Interviewer: The target is a putative GNAT family acetyltransferase from Pseudomonadota: MILHTPRLTLTPCTPQDCPDFVALEQDPDVMRYLNGGKPVDRATADPDADFLMPDGTEPHVWTARRHDGAFVGWFCLWPNEDGSAELGYRLKRTEWGQGLACEGAKVLVSWGFEKAGYERITACTSVENTGSRRVVEKVGMTHMRTENGEAWYQITQL

The starting antibody Fv, numbered sequentially along each chain, is: VH: EVQLQQSGAELVRAGSSVKMSCKASGYTSTDSDFNWVKQRPGQGLEWIGYIDDTEGFTKYNEKFKGKTTLTVDKSSSTAYMQLRSLTSEDSAVYFCARTNFIEYHPILEYWGQGTTLTVSS VL: DIQMTQTTSSLSASLGDRVTISCRASQDIFGFLNWYQQKPDGTVSLLIYYSSKLSSGVPSRFSGSGSGTDYSLTISNLEQEDIATYFCQQGLFLPYTFGGGTKLEIK

Computed backbone of the complex, before any changes:
């Protein structure tokens, strides 16, 4: 399913996106709250780590591009065991501060409710990651709990 | 330097609506918010909500959801707050404040002078 | 909602005194604590952000400290212009919430 926003096109990821996904992992600002704030070496990283970038084969990941084709980042909506889904995203540092994370997340949340049939969508981020907290707040999520320095948010279908 | 100019004092009848404004001037960063804060006489400060001046996203304190509507005119850098179904409990000074992000911390750094609302029966 | 408590609603002190105003959050706010000054004419301005950092133009006699749930604002060498009400505010989670305020008066 291809999703459109005023400035973005979200397309199901493909293996051709992998070099761009790996490049995100090399930016210490992008990884600030992941992997101990360090760039990822995929040869030595834990293959089960939640923060690992998709390799383009994942069924729940969308590659985000500007309408001219420029890579912006990725968004995901991962199914949880309880029937909810978890929102995630990661954008290039040069694309921050323009509302693009919220723009893409909002269309994906709407799709999750209207087409994928989820009744509840969650997100988790470091308490100290103010940028991520602002995105989920503007998407309409409510803070539910804080555990071990991680803030958990949710939004429910009305 | 950012400056916030709010509209003048209002005297209105209970049951009516009022719309007040907050105009920003000076240098501002992108992706910022207009916040609104209520202060009843002799009392503390209460956050009402904010509106993002890039996408128009709003967040309301649940206590004020249904009482208030926030809008923004990006071309004039002016935020508006409408209060409806006014009662004496709505008599207060209403401040607007603009968020600045300093080292990723959202700070209500710039404040308007306040708009006094008096609701008469 | 995170409740912010300033147990002292008013304080009287003499010029030159050192005054400390306390603020407590109902849960850990991870240093996301701001202090505001409201002058008698109603003007509100930022003094301290992120628990201890001075806003631009604020005199160095103002300082903030604290962590977790407990925070304080200290004014050293109290001056006449410091007559105001001081509010703490948490900026971690919505809704943003303020303490009840501490009114400072000069004897």
């Amino acid at each position: 399913m291809i999703l459109h926003t005023p400035r973005l096109t979200l397309t199901p990821c493909t293996p051709q996106d992998c070099p761009d996904f790996v490049a995100l992992e090399q930016d210490p600002d992008v990884m600030r709250y992941l992997n101990g704030g360090k760039p990822v070496d995929r040869a030595t990283a834990d293959p089960d780590a939640d923060f690992l970038m998709p390799d383009g084969t994942e069924p729940h990941v969308w590659t985000a591009r500007r309408h001219d084709g420029a890579f912006v980042g990725w968004f995901c909506l991962w199914p949880n065991e309880d029937g909810s889904a978890e929102l995630g995203y990661r954008l290039k540092r040069t694309e921050w501060g323009q509302g693009l994370a919220c723009e893409g997340a909002k269309v994906l949340v709407s799709w999750g409710f209207e087409k994928a049939g989820y009744e509840r969508i969650t997100a988790c981020t470091s308490v100290e990651n103010t940028g991520s907290r602002r995105v989920v707040e503007k998407v309409g999520m409510t803070h539910m709990r804080t555990e071990n320095g991680e803030a958990w948010y949710q939004i429910t279908q009305l | 330097e950012v400056q916030l100019q709010q509209s003048g004092a209002e005297l209105v009848r209970a049951g009516s609506s009022v719309k007040m404004s907050c105009k920003a001037s000076g240098y501002t960063s992108t992706d910022s918010d207009f916040n609104w804060v209520k202060q009843r006489p002799g009392q503390g400060l209460e956050w009402i909500g904010y509106i993002d001046d890039t996408e128009g996203f709003t967040k309301y304190n649940e206590k004020f959801k249904g009482k208030t509507t926030l809008t923004v005119d990006k071309s004039s850098s002016t935020a508006y707050m409408q209060l409806r179904s006014l009662t004496s409990e709505d008599s207060a000074v209403y401040f607007c404040a603009r968020t600045n992000f300093i080292e990723y911390h959202p700070i209500l750094e710039y404040w308007g002078q306040g708009t006094t609302l008096t609701v008469s029966s | 909602d995170i409740q912010m408590t300033q147990t002292t609603s008013s304080l009287s002190a003499s010029l030159g005194d050192r005054v400390t105003i306390s603020c407590r959050a109902s849960q850990d706010i991870f240093g996301f604590l701001n202090w505001y000054q409201q002058k008698p004419d109603g003007t509100v301005s930022l003094l301290i952000y992120y628990s201890s950092k001075l806003s631009s133009g604020v005199p160095s006699r103002f300082s903030g400290s604290g962590s977790g749930t407990d925070y304080s604002l200290t004014i050293s060498n109290l001056e006449q212009e410091d007559i105001a009400t001081y509010f703490c505010q948490q900026g971690l989670f919505l809704p943003y919430t303020f303490g009840g305020g501490t009114k400072l008066e000069i004897k």

All structures and binding outcomes here are computed rather than measured.

What happens with heavy-chain p.Tyr50Glu + p.Phe101Val?

Designer: A large predicted loss, so neither stays. Tyr50 in CDR-H2 lies against target Lys138, and Phe101 in CDR-H3 against target Arg134. Rings may suit the long stems of these basic residues, but the variant cannot be placed reliably, so its contacts are unknown.

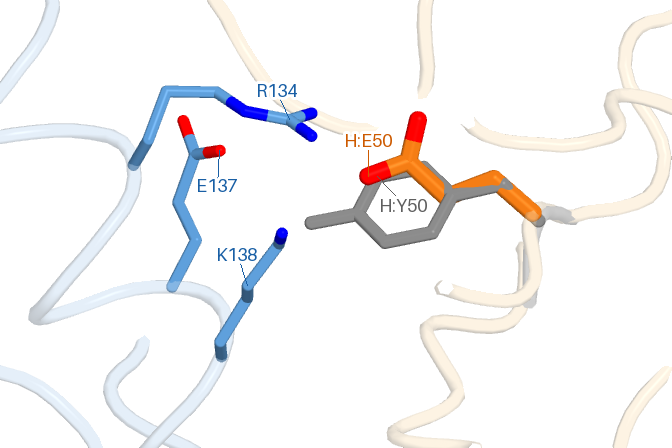
Heavy-chain p.Tyr50Glu is overlaid on the earlier pose, old side chain gray and new orange, with target Arg134, Glu137 and Lys138 in blue. These views use one predicted model apiece and draw its polar contacts as dashes; the discussion ignores those that don't recur across predictions.

Interviewer: And light-chain p.Leu92Trp, in CDR-L3?

Designer: It is much less likely to bind, by the model, and is dropped. Leu92 touches target Val127 while its backbone hydrogen-bonds to target Arg133. Tryptophan may be too bulky here, though no dependable complex emerges to confirm that.

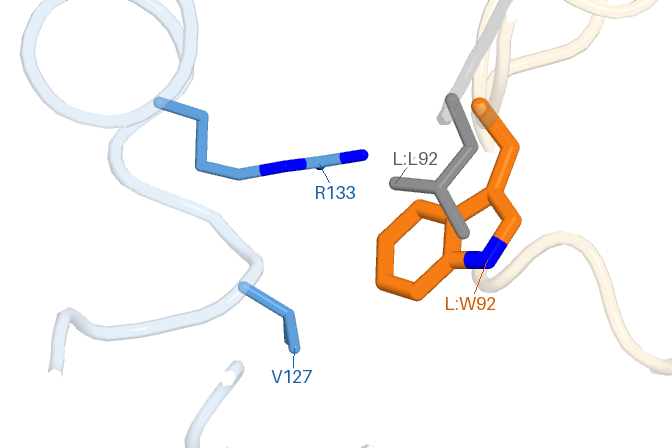
Light-chain p.Leu92Trp appears beside target Val127 and Arg133.

Interviewer: What about heavy-chain p.Gly56Val + light-chain p.Tyr96Phe?

Designer: The pair is predicted to be tolerated, without benefit, so the starting design remains the current lead. Valine gives CDR-H2 a contact with target Lys106 that glycine lacks, while phenylalanine in CDR-L3 loses tyrosine's faint touch on target Arg134.

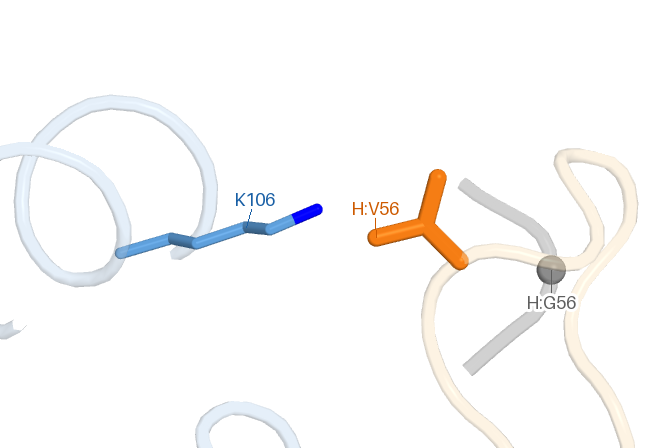
Heavy-chain p.Gly56Val is shown near target Lys106, with the old binder overlaid on the new pose.

Interviewer: How does light-chain p.Phe32Ile fare?

Designer: It is expected to enhance affinity and becomes the current lead. This CDR-L1 position keeps its contact with target Glu128 and adds target Thr130, which also gains a hydrogen bond from heavy-chain His105. The smaller, branched side chain may let the loops settle closer.

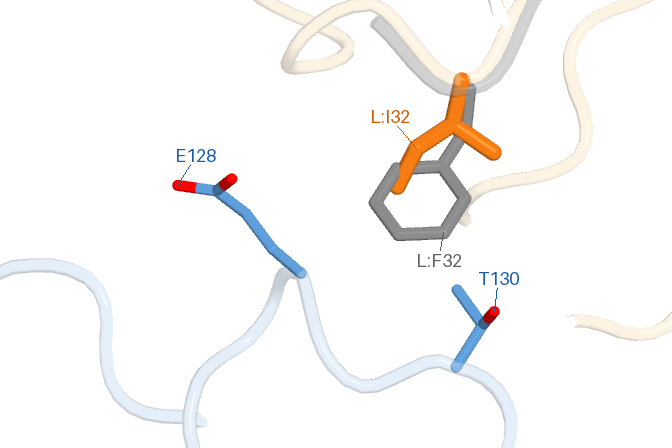
Light-chain p.Phe32Ile is shown with target Glu128 and Thr130, with the old binder overlaid on the new pose.

Interviewer: Next comes light-chain p.Gly91Ser + p.Phe93Gly.

Designer: That is predicted to be very damaging and is discarded. In CDR-L3, position 91 only grazes target Thr130 either way, but Gly93 gives up phenylalanine's contacts with target Val127, Arg133 and His143. That missing side chain is a plausible cause, although the step does not isolate it.

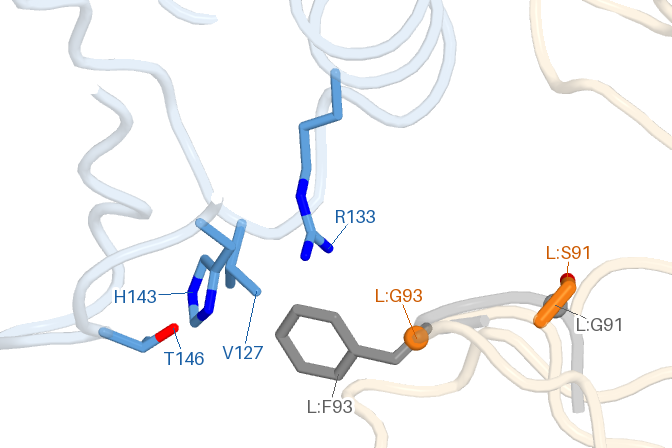
Light-chain p.Gly91Ser + p.Phe93Gly appears with target Val127, Arg133, His143 and Thr146.

Interviewer: And heavy-chain p.Asp33Gly + p.Pro106Val?

Designer: It is expected to reduce affinity sharply, so the current lead stands. Asp33 in CDR-H1 forms salt bridges with target Arg134 and Lys138, which glycine cannot do. Pro106 in CDR-H3 rests against target Thr130 and Arg134. The variant's placement is too uncertain to read new contacts.

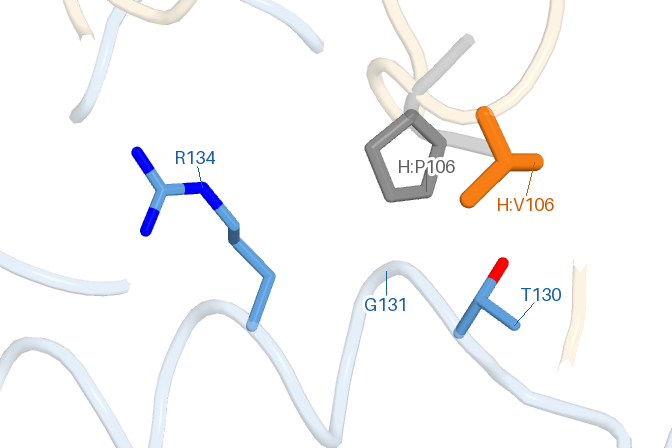
Heavy-chain p.Pro106Val is drawn with target Thr130, Gly131 and Arg134.

Interviewer: What of heavy-chain p.Phe101Asn + light-chain p.Phe30Leu?

Designer: Another large predicted loss, and neither is kept. Heavy-chain Phe101 meets target Arg134, and light-chain Phe30, in CDR-L1, covers target Val127 and Glu128. Without both rings the model finds no convincing arrangement, and either change could be responsible.

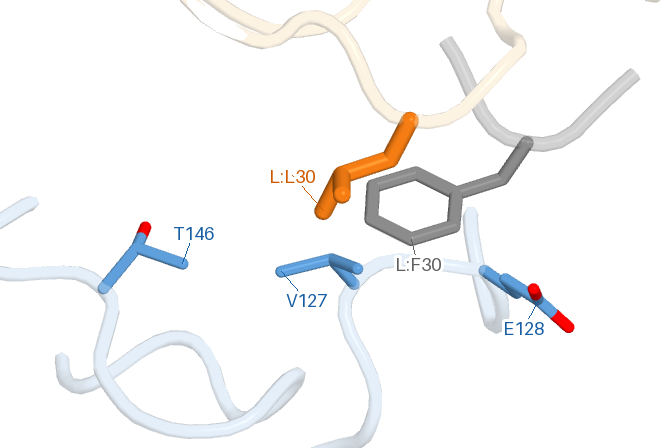
Light-chain p.Phe30Leu is drawn with target Val127, Glu128 and Thr146.

Interviewer: Then heavy-chain p.Tyr50Arg + light-chain p.Phe30Tyr?

Designer: This is predicted to weaken binding and is set aside. Heavy-chain Tyr50 lies along target Arg134 and Lys138. Arginine instead pairs with target Glu137, but brings positive charge near Arg134, and heavy-chain Asp33 loses its bridge to Lys138. Repulsion may outweigh the new pairing. Light-chain Tyr30 keeps phenylalanine's contacts.

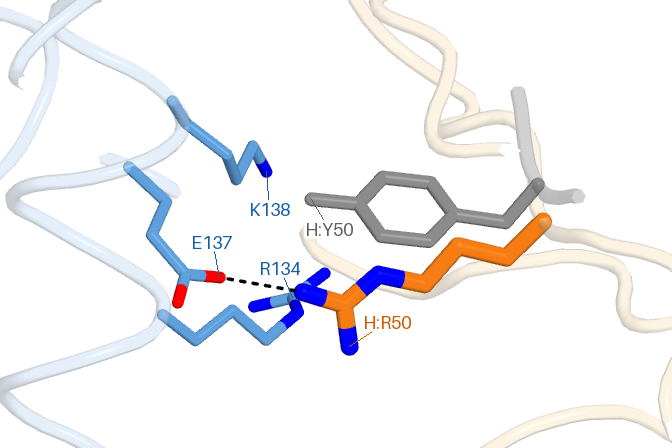
Heavy-chain p.Tyr50Arg appears with target Arg134, Glu137 and Lys138.

Interviewer: What follows from heavy-chain p.Phe101Leu + p.Tyr104His?

Designer: A predicted gain, and both CDR-H3 changes join the current lead. Leu101 preserves the contact with target Arg134. Tyr104 hydrogen-bonds to target Asp29 and touches target Arg93 and Trp96; histidine keeps Trp96 and forms a backbone-to-backbone hydrogen bond with target Gly131. Heavy-chain Asp31 also gains a salt bridge to Arg134. Smaller side chains may seat the loop better, but neither earns the credit alone.

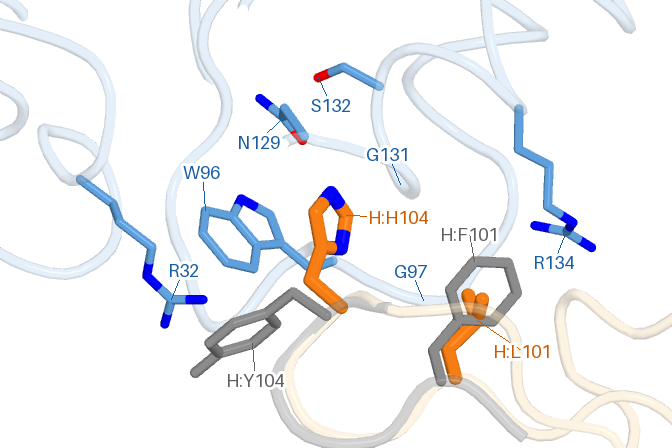
Heavy-chain p.Phe101Leu + p.Tyr104His is shown among target residues including Arg32, Trp96, Gly131 and Arg134.

Interviewer: What does light-chain p.Phe30Tyr do by itself?

Designer: By the model, it makes binding far less likely, so phenylalanine stays. Tyrosine keeps target Val127 but trades target Glu128 for Gly149. The antibody shifts, and heavy-chain Tyr50, Leu101 and His104 lose target Lys138, Arg134 and Trp96, respectively. The added hydroxyl seems hard to accommodate in this design, although it preserves the local contacts in the earlier pairing.

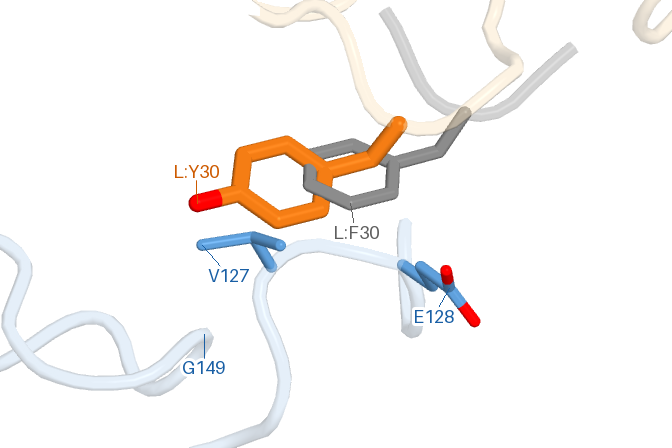
Light-chain p.Phe30Tyr appears with target Val127, Glu128 and Gly149.

Interviewer: And heavy-chain p.Glu55Leu + light-chain p.Phe30Thr?

Designer: The pair is expected to reduce affinity and is dropped. In CDR-H2, leucine exchanges glutamate's salt bridge with target Lys106 for simple contact with target Lys138. Light-chain Thr30 still reaches target Glu128 but no longer Val127. Either loss could matter.

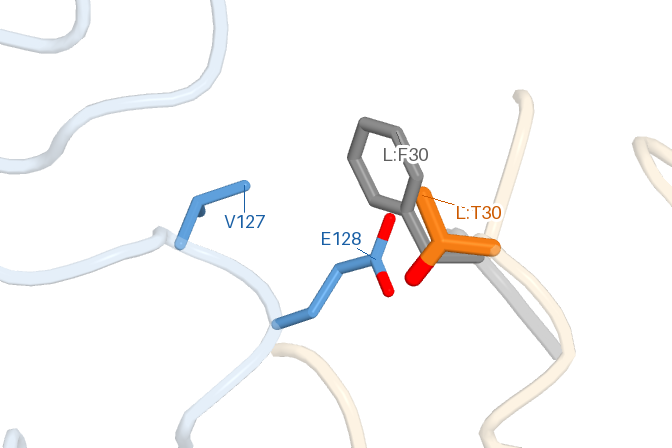
Light-chain p.Phe30Thr is drawn beside target Val127 and Glu128.

Interviewer: How about heavy-chain p.Pro106Val + light-chain p.Phe30Tyr?

Designer: A predicted loss, leaving the current lead unchanged. Heavy-chain Val106 retains target Thr130 but loses Arg134, while light-chain Tyr30 retains target Val127 but loses Glu128. The antibody moves on the target, as it does with the tyrosine alone.

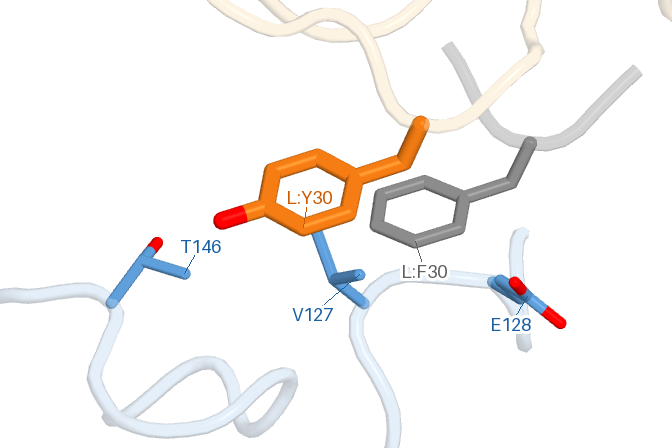
Light-chain p.Phe30Tyr is shown with target Val127, Glu128 and Thr146.

Interviewer: Next is heavy-chain p.Asn100Val + light-chain p.Phe93Asp.

Designer: That is predicted to be advantageous, and both are carried forward. Light-chain Asp93 replaces the ring's contacts with target Val127, Arg133 and His143 with a salt bridge to Arg133, so charge pairing may more than repay the lost surface. Heavy-chain position 100, in CDR-H3, makes no lasting contact before or after. It could still shape that loop, where His104 gains contacts with target Asp29 and Arg32.

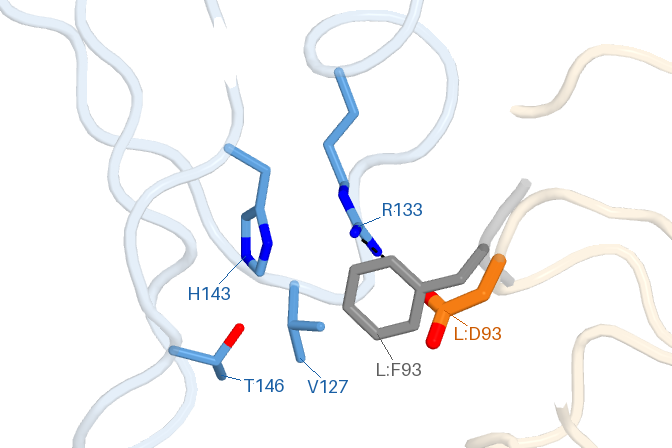
Light-chain p.Phe93Asp appears with target Val127, Arg133, His143 and Thr146.

Interviewer: What about heavy-chain p.Phe57Glu + light-chain p.Asp93Arg?

Designer: It is predicted to weaken binding greatly and is not kept. Light-chain Arg93 puts a positive charge beside target Arg133, where aspartate offers attraction. In CDR-H2, Glu57 gains a salt bridge to target Lys106 but surrenders the ring's contacts with target Glu137 and Lys138. Both changes may contribute.

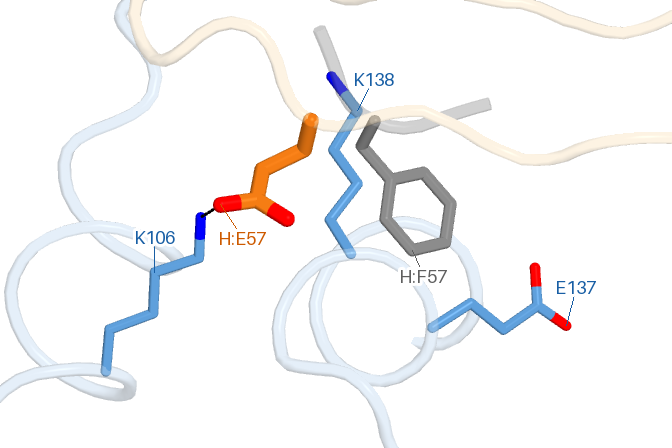
Heavy-chain p.Phe57Glu is drawn with target Lys106, Glu137 and Lys138.

Interviewer: And heavy-chain p.Pro106Val alone?

Designer: It is less likely to bind, by the model, so proline stays. Valine keeps target Thr130 and Arg134, even adding a backbone hydrogen bond to Thr130, but loses target Gly131. Heavy-chain Asp31 loses its bridge to Arg134, and heavy-chain His105 its hydrogen bond to Thr130. Proline's rigidity may hold the loop in a shape that supports these interactions.

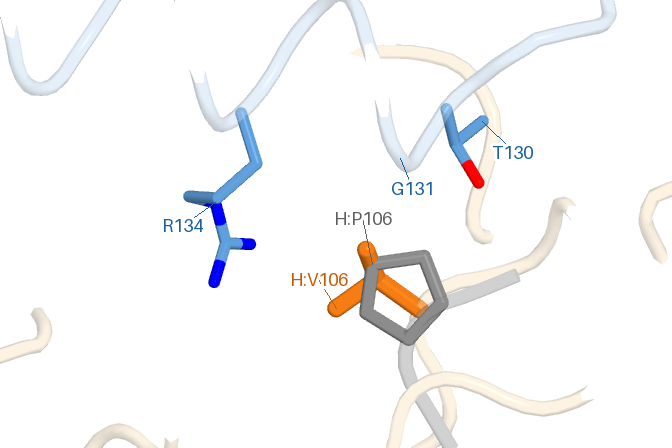
Heavy-chain p.Pro106Val appears beside target Thr130, Gly131 and Arg134.

Interviewer: Which design comes out best overall?

Designer: The one combining heavy-chain p.Asn100Val + p.Phe101Leu + p.Tyr104His with light-chain p.Phe32Ile + p.Phe93Asp. It shows a large predicted gain over the start, with a confidently modelled interface.

Its sequence is: VH: EVQLQQSGAELVRAGSSVKMSCKASGYTSTDSDFNWVKQRPGQGLEWIGYIDDTEGFTKYNEKFKGKTTLTVDKSSSTAYMQLRSLTSEDSAVYFCARTVLIEHHPILEYWGQGTTLTVSS VL: DIQMTQTTSSLSASLGDRVTISCRASQDIFGILNWYQQKPDGTVSLLIYYSSKLSSGVPSRFSGSGSGTDYSLTISNLEQEDIATYFCQQGLDLPYTFGGGTKLEIK

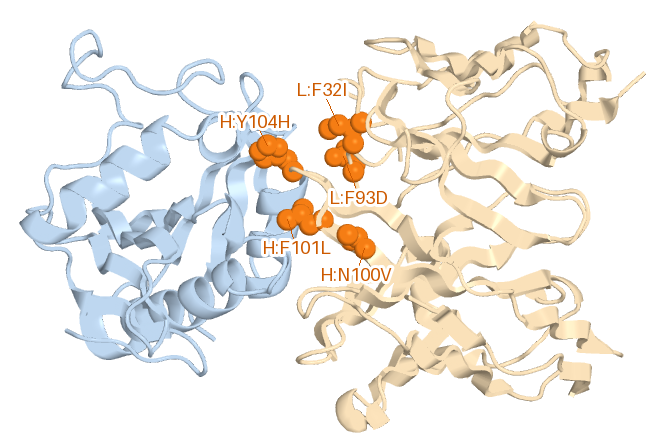
The whole final complex shows the target in pale blue and the binder in pale orange, with side chains that differ from the start as orange spheres.

Interviewer: So what does this target want from a binder?

Designer: The predictions favor acidic side chains facing its basic residues: heavy-chain Asp31 and Asp33 at target Arg134 and Lys138, heavy-chain Asp52 at Lys138, heavy-chain Glu55 at target Lys106, and light-chain Asp93 at target Arg133. Acid is not favored everywhere, since steps putting glutamate in place of heavy-chain Tyr50 or Phe57, the rings against Lys138, fare badly, though each includes another change.

Around target Thr130 and Gly131, they favor compact residues: light-chain Ile32, heavy-chain His104 and the rigid heavy-chain Pro106. Target Val127 appears best served by hydrophobic light-chain Phe30 and Leu92. The predictions argue against tyrosine at light-chain 30, tryptophan's bulk at light-chain 92, stripping contact residues down to glycine, and positive charge beside target Arg133 or Arg134.